An arginine on one strand of the target stood between a patch of nonpolar side chains and a loop rich in positive charge, and the starting binder met it with both an aromatic ring and acidic groups. The target was the small ribosomal subunit protein uS5 from the Patescibacteria group, possibly just one domain of it, and the binder was a helical miniprotein of 69 residues. Every structure here was predicted, and every verdict on binding came from scoring those predicted interfaces, with nothing measured.

Target sequence: MEEIKKQFKGRKGDRRDRSDRSAEEKEFDNVILDLARVTRVTKGGKRMRFRAAVIVGDRKGRVGFGIAKGADVAMAVSKATRLGKKDLFKVILEKTTIPHWVKAKEKAARVLLKPAPSGSGIIAGGAMRVVLELAGVPDIVGKMLGANNKVNNARATIKALKSLKPRAMNKK

Starting binder: SFPDYIREVIRAAREEGLYGYAEELRKLFDEYLRVRREQGDSVRARYIRKFALEAVEDIKEEYERRKRQ

That arginine was the target's R37. The nonpolar patch included L35, M48, F50 and V73, and the loop carried R40, V41, T42 and K43. The binder faced this site with its second helix, bearing Y21, E24, L28 and E31, and its third, bearing the contact residues from R44 to E61. Each design was made from the best one so far, the baseline, and compared with it.

The first design, A55E, scored far below the baseline. The binder's A55, on the third helix, had rested against the target's M48, and with glutamate there the complex could not be placed reliably. A larger, charged side chain probably had neither room nor enough water beside that methionine.

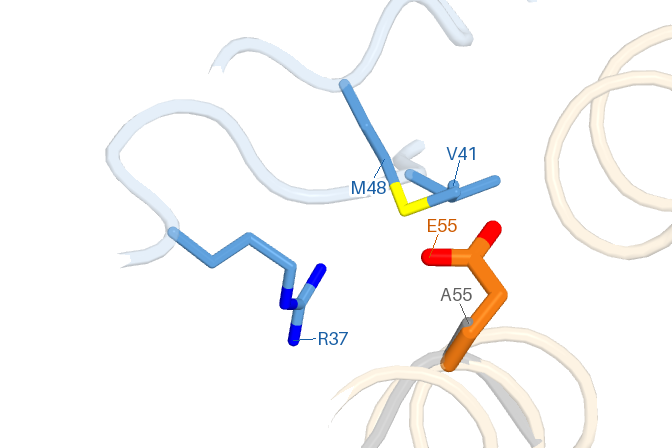
A55E laid onto the earlier pose, with the old side chain in gray, the new one in orange and target residues R37, V41 and M48 in blue. These views use one predicted model apiece and draw its polar contacts as dashes; the text follows the consensus of the predictions, so the two can differ.

Y21H also gave a much poorer predicted binder. The tyrosine had lain along the target's V41, T42 and K43, hydrogen bonding to the backbone of the latter two. No dependable pose emerged with histidine. Its shorter reach may have mattered, although the contacts alone did not establish a cause.

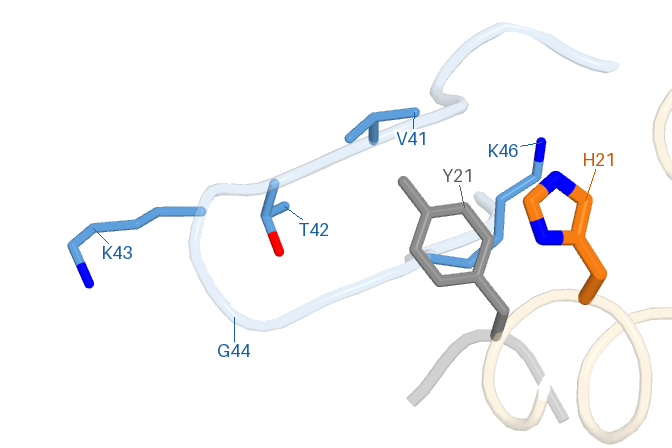
Y21H beside the target loop at V41, T42 and K43.

G20D and R44W, made together, scored below the baseline. The binder's G20 had only grazed the target's K46, while R44 had lain against the target's V73 and V77. The pose became uncertain, and neither mutation could be blamed separately. The bulky indole might have fitted poorly, or the aspartate might have disturbed the second helix.

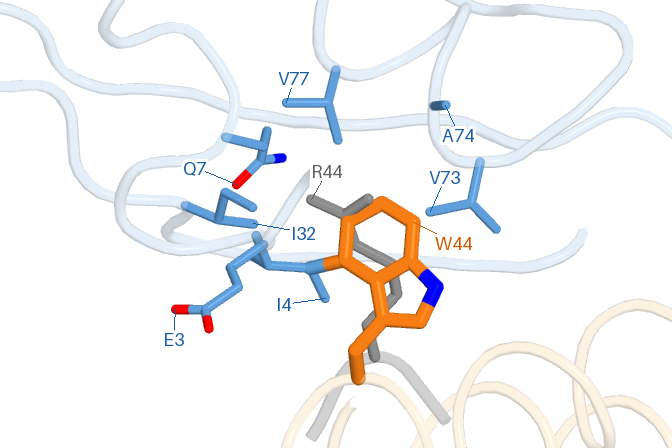
R44W near target residues I32, V73, A74 and V77.

With D58W, the design was a poorer predicted binder. The aspartate, on the third helix, had formed a salt bridge with the target's R37 and touched V41. Tryptophan removed that charge and added a large ring, and the prediction did not settle on a pose.

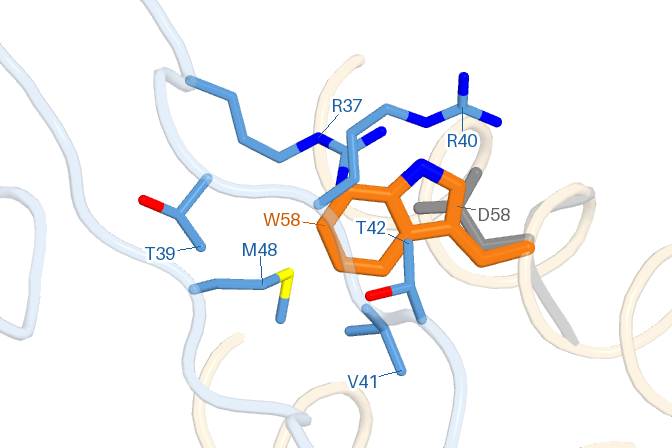
D58W laid onto the earlier pose, among target residues R37, R40, V41 and M48.

E61D scored about level with the baseline and was not kept. The glutamate had paired with the target's R40, whereas the shorter aspartate made no consistent contact and the binder shifted. That salt bridge therefore appeared dispensable in this setting.

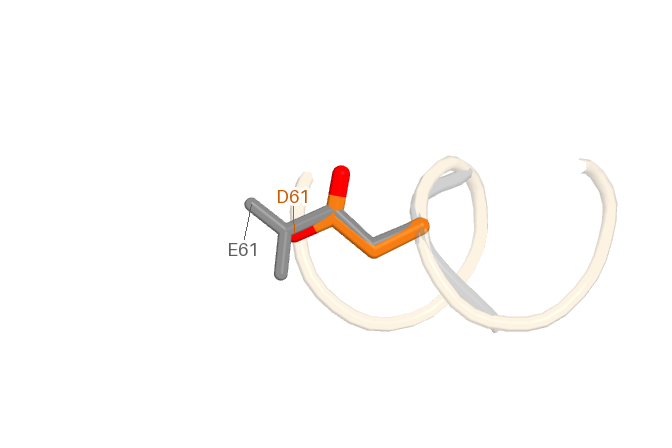
E61D, with the old binder laid onto the new pose and no target residue near enough to draw.

The combination of E24D and F51M fell far below the baseline. The binder's E24 had touched the target's V41, K46, R47 and M48 and hydrogen bonded to the M48 backbone. Its F51 had sat centrally, against the target's L35, A36, R37, F50 and V73. No reliable pose remained. A shorter acid might have missed the backbone, and methionine lacked the ring's broad face, but the two effects could not be separated.

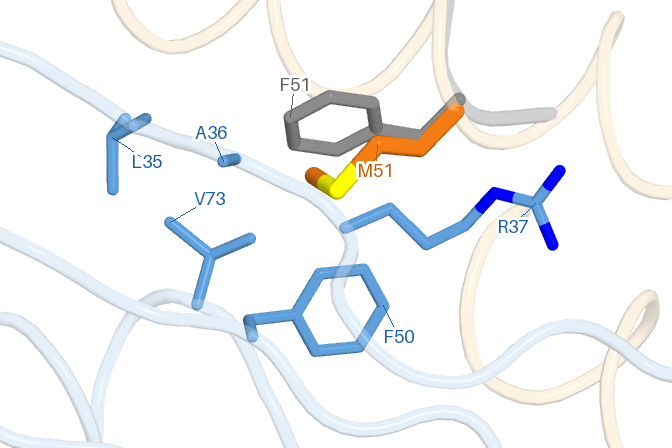
F51M laid onto the earlier pose, facing target residues L35, A36, R37, F50 and V73.

D58S was a far poorer predicted binder than the baseline. Serine could not replace the salt bridge to the target's R37, and the binder's placement became uncertain. Since a small polar residue had now failed as well as a large one, crowding alone seemed an unlikely explanation at this position.

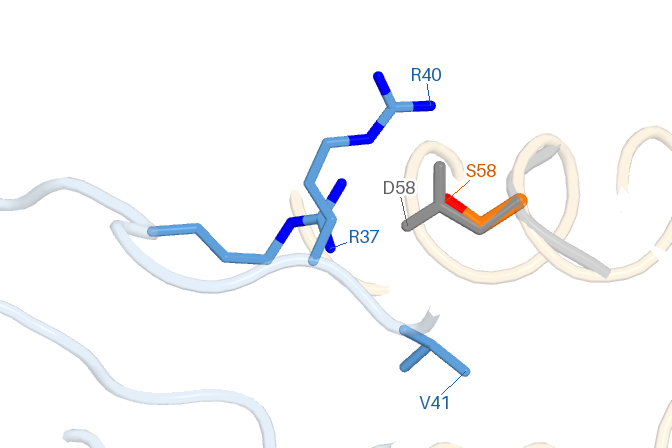
D58S laid onto the earlier pose, near target residues R37, R40 and V41.

Pairing L25Q with F51Y left the design scoring far below the baseline. The binder's L25 had only brushed the target's M48, while F51 had filled the middle of the nonpolar patch. Each mutation added a polar group, and no trustworthy pose resulted. Burying a hydroxyl or weakening the packing between the binder's helices could each have been responsible.

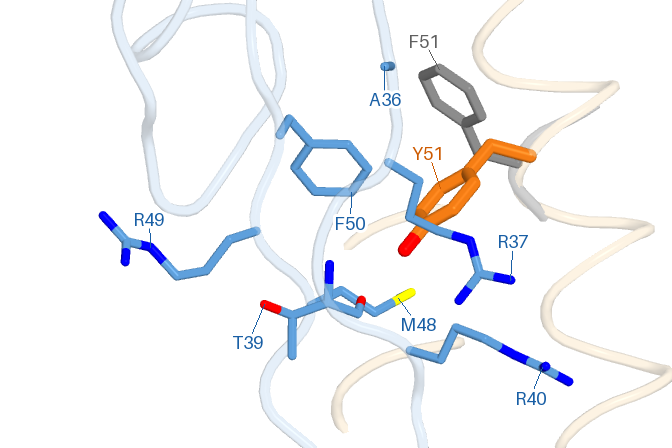
F51Y laid onto the earlier pose, near target residues A36, R37, M48 and F50.

D58I likewise scored far below the baseline. Isoleucine might have suited the target's V41, but it offered no charge to R37, and the model found no convincing pose. Aromatic, small polar and branched nonpolar replacements had all done worse, which suggested that the carboxylate was what this position needed.

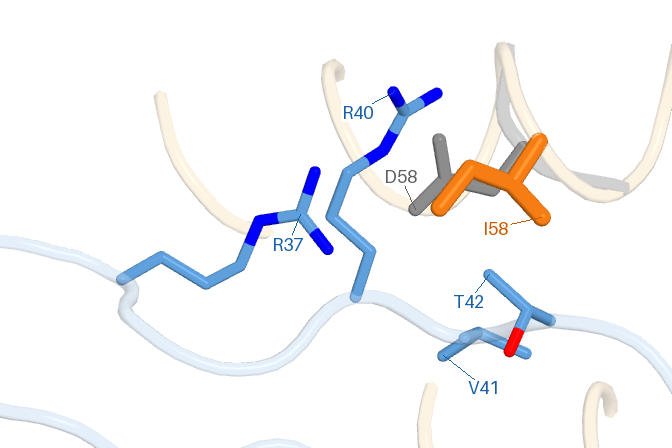
D58I laid onto the earlier pose, beside target residues R37, R40, V41 and T42.

E54Q made a better predicted binder and became the baseline. The glutamate's salt bridge with the target's R37 gave way to a hydrogen bond from glutamine. The pose shifted, and the binder's E24 lost contact with the target's K46. With the binder's D58 already supplying an acid nearby, a neutral partner may have served R37 at a lower cost in shedding water, though the contacts did not show why it helped.

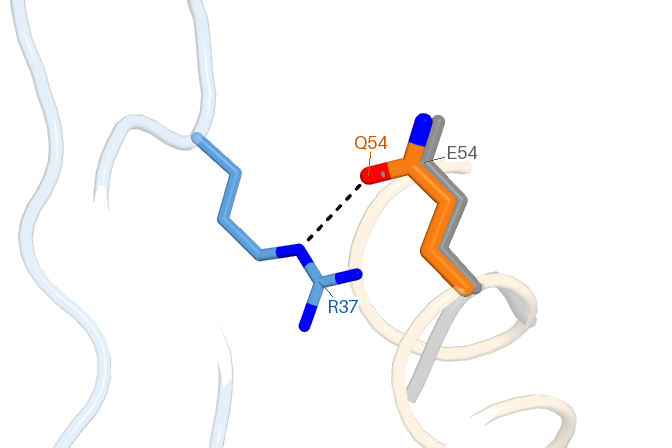
E54Q and the target's R37, with the old binder laid onto the new pose.

R44M, added next, scored above that baseline and was carried forward. The arginine had touched the target's V73 and V77, and methionine kept those while reaching I32 and A74. A flexible, uncharged side chain plausibly suited this nonpolar surface better. As the pose moved, the binder's E24 gained packing against the target's M48, its Y21 lost contact with T42 and the hydrogen bond to K43, and its D58 stopped packing against R40.

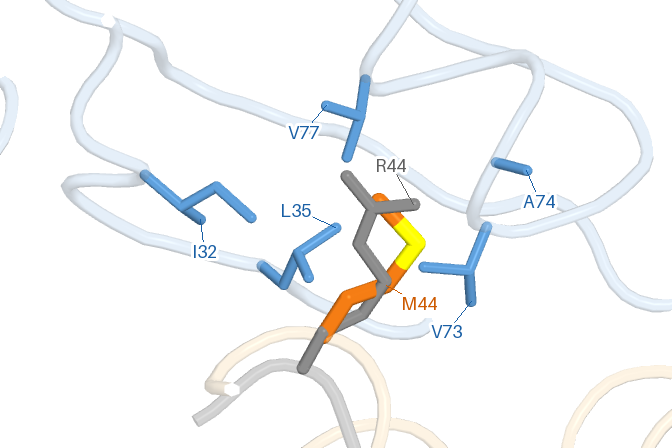
R44M among target residues I32, L35, V73, A74 and V77.

L18M together with A52L gave a better predicted binder, and both joined the baseline. Neither the binder's loop position 18 nor position 52 on its third helix touched the target consistently, before or after. Elsewhere, its Y21 regained packing on the target's T42 and K43 and the backbone hydrogen bond to K43, while its E24 stopped packing against M48. The benefit was presumably indirect, perhaps through the binder's internal packing, and could not be assigned to either mutation.

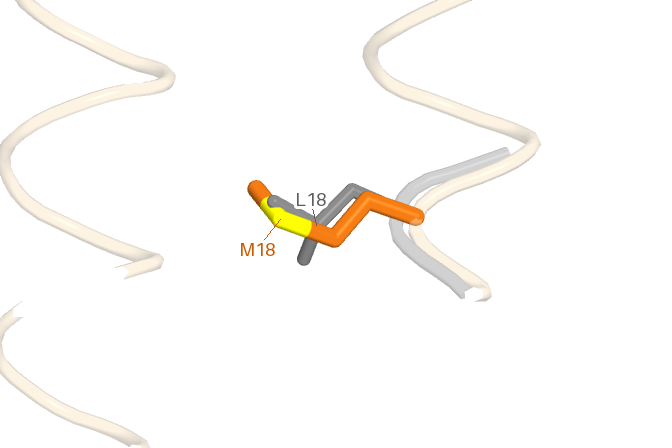
L18M, with the old binder laid onto the new pose and no target residue within drawing range.

L28E dropped the design far below the baseline. The leucine, on the second helix, had covered the target's M48 and F50, but glutamate retained only F50. The binder's Y21 also lost its contacts with the target's V41 and T42 and its hydrogen bond to K43. As with A55E, a charge beside the target's M48 seemed poorly tolerated, despite the many basic residues nearby.

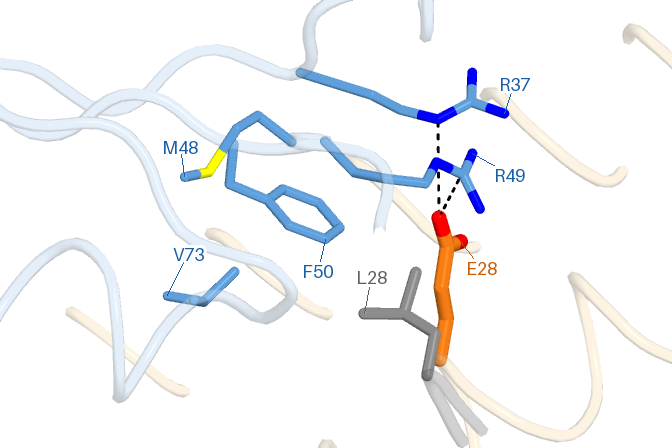
L28E next to target residues R37, M48, F50 and V73.

Y47T produced a poorer predicted binder. Threonine still touched the target's L35, as tyrosine had, but the binder's M44 lost contact with the target's V77. The smaller side chain probably covered less of the strand and gave less support to the neighbouring packing.

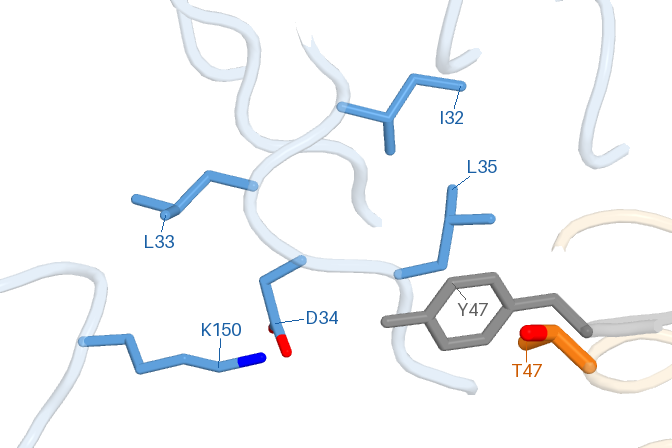
Y47T along target residues I32, L33, D34 and L35.

The design carrying Q39P and Q54V scored below the baseline. Binder position 39 had no lasting target contact in either form, while valine at 54 only skimmed the target's R37, to which glutamine had hydrogen bonded. The binder's D58 also lost its packing against the target's R40 and a hydrogen bond to the V41 backbone. Losing the polar partner for R37 was a plausible cause, but so was putting proline into the second helix.

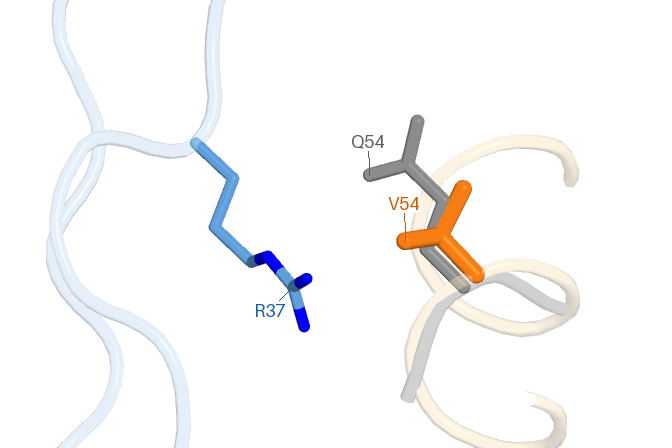
Q54V opposite the target's R37.

Y21H, made this time on the updated baseline, scored about the same as it and was not adopted. Histidine gave up the tyrosine's packing on the target's V41, T42 and K43 and its backbone hydrogen bond, leaving a glancing contact with G45. The same mutation had been very costly in the starting binder, so the intervening changes may have made the interface less dependent on this loop.

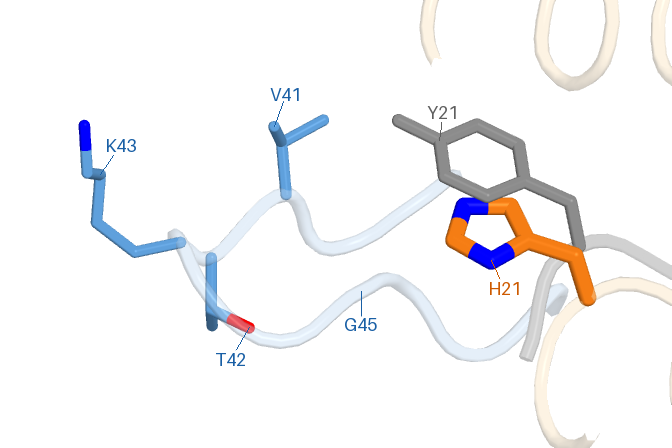
Y21H in the updated binder, near target residues V41, T42, K43 and G45.

Y21W was neither a better nor a poorer predicted binder to any clear degree, and tyrosine stayed. Tryptophan lay against the target's G45 and K46 instead of V41 through K43. The binder's E24 lost contact with the target's V41, and its D58 lost both packing and a salt bridge with R40. The new contacts may have offset these losses, or this edge of the site may by then have mattered little.

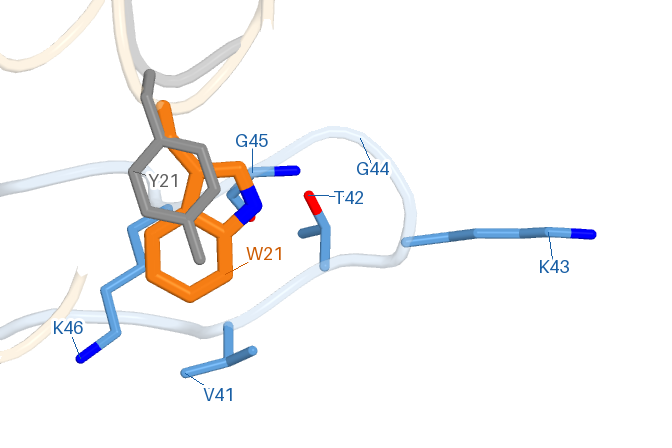
Y21W beside the target loop from V41 to K46.

The best design overall carried L18M, R44M, A52L and E54Q. It was a far better predicted binder than the start, and its interface was modelled with confidence.

Final binder: SFPDYIREVIRAAREEGMYGYAEELRKLFDEYLRVRREQGDSVMARYIRKFLLQAVEDIKEEYERRKRQ

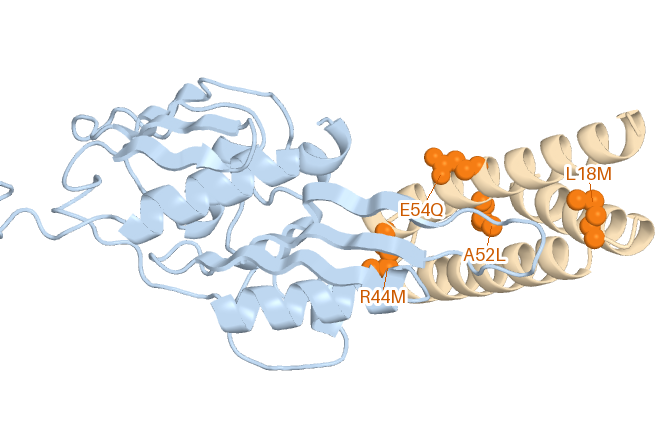
The final complex, with the target in pale blue, the binder in pale orange and the side chains that differ from the start as orange spheres.

Overall, the predictions favored a nonpolar centre with carefully placed polar partners. On the binder, that meant leucine at 28 against the target's M48 and F50, a small alanine at 55 against M48, methionine at 44 over the target's I32, V73, A74 and V77, and a large ring at 47 over L35. The binder's F51 and E24 looked worth keeping, although each was changed only alongside another mutation. Its E31, which hydrogen bonded to the backbone of the target's V73 and A74, and its I48, which touched V73, went untested.

At the target's R37, the models preferred aspartate at binder position 58 and neutral glutamine at 54. The binder's M18 and L52 helped as a pair without touching the target. Position 61 tolerated a shorter acid, and position 21 accepted other rings only as tested in the improved binder, with no gain. The changes the predictions argued against were removing the acid at 58, shrinking the side chain at 47, and placing an acid at 28 or 55, beside the target's M48.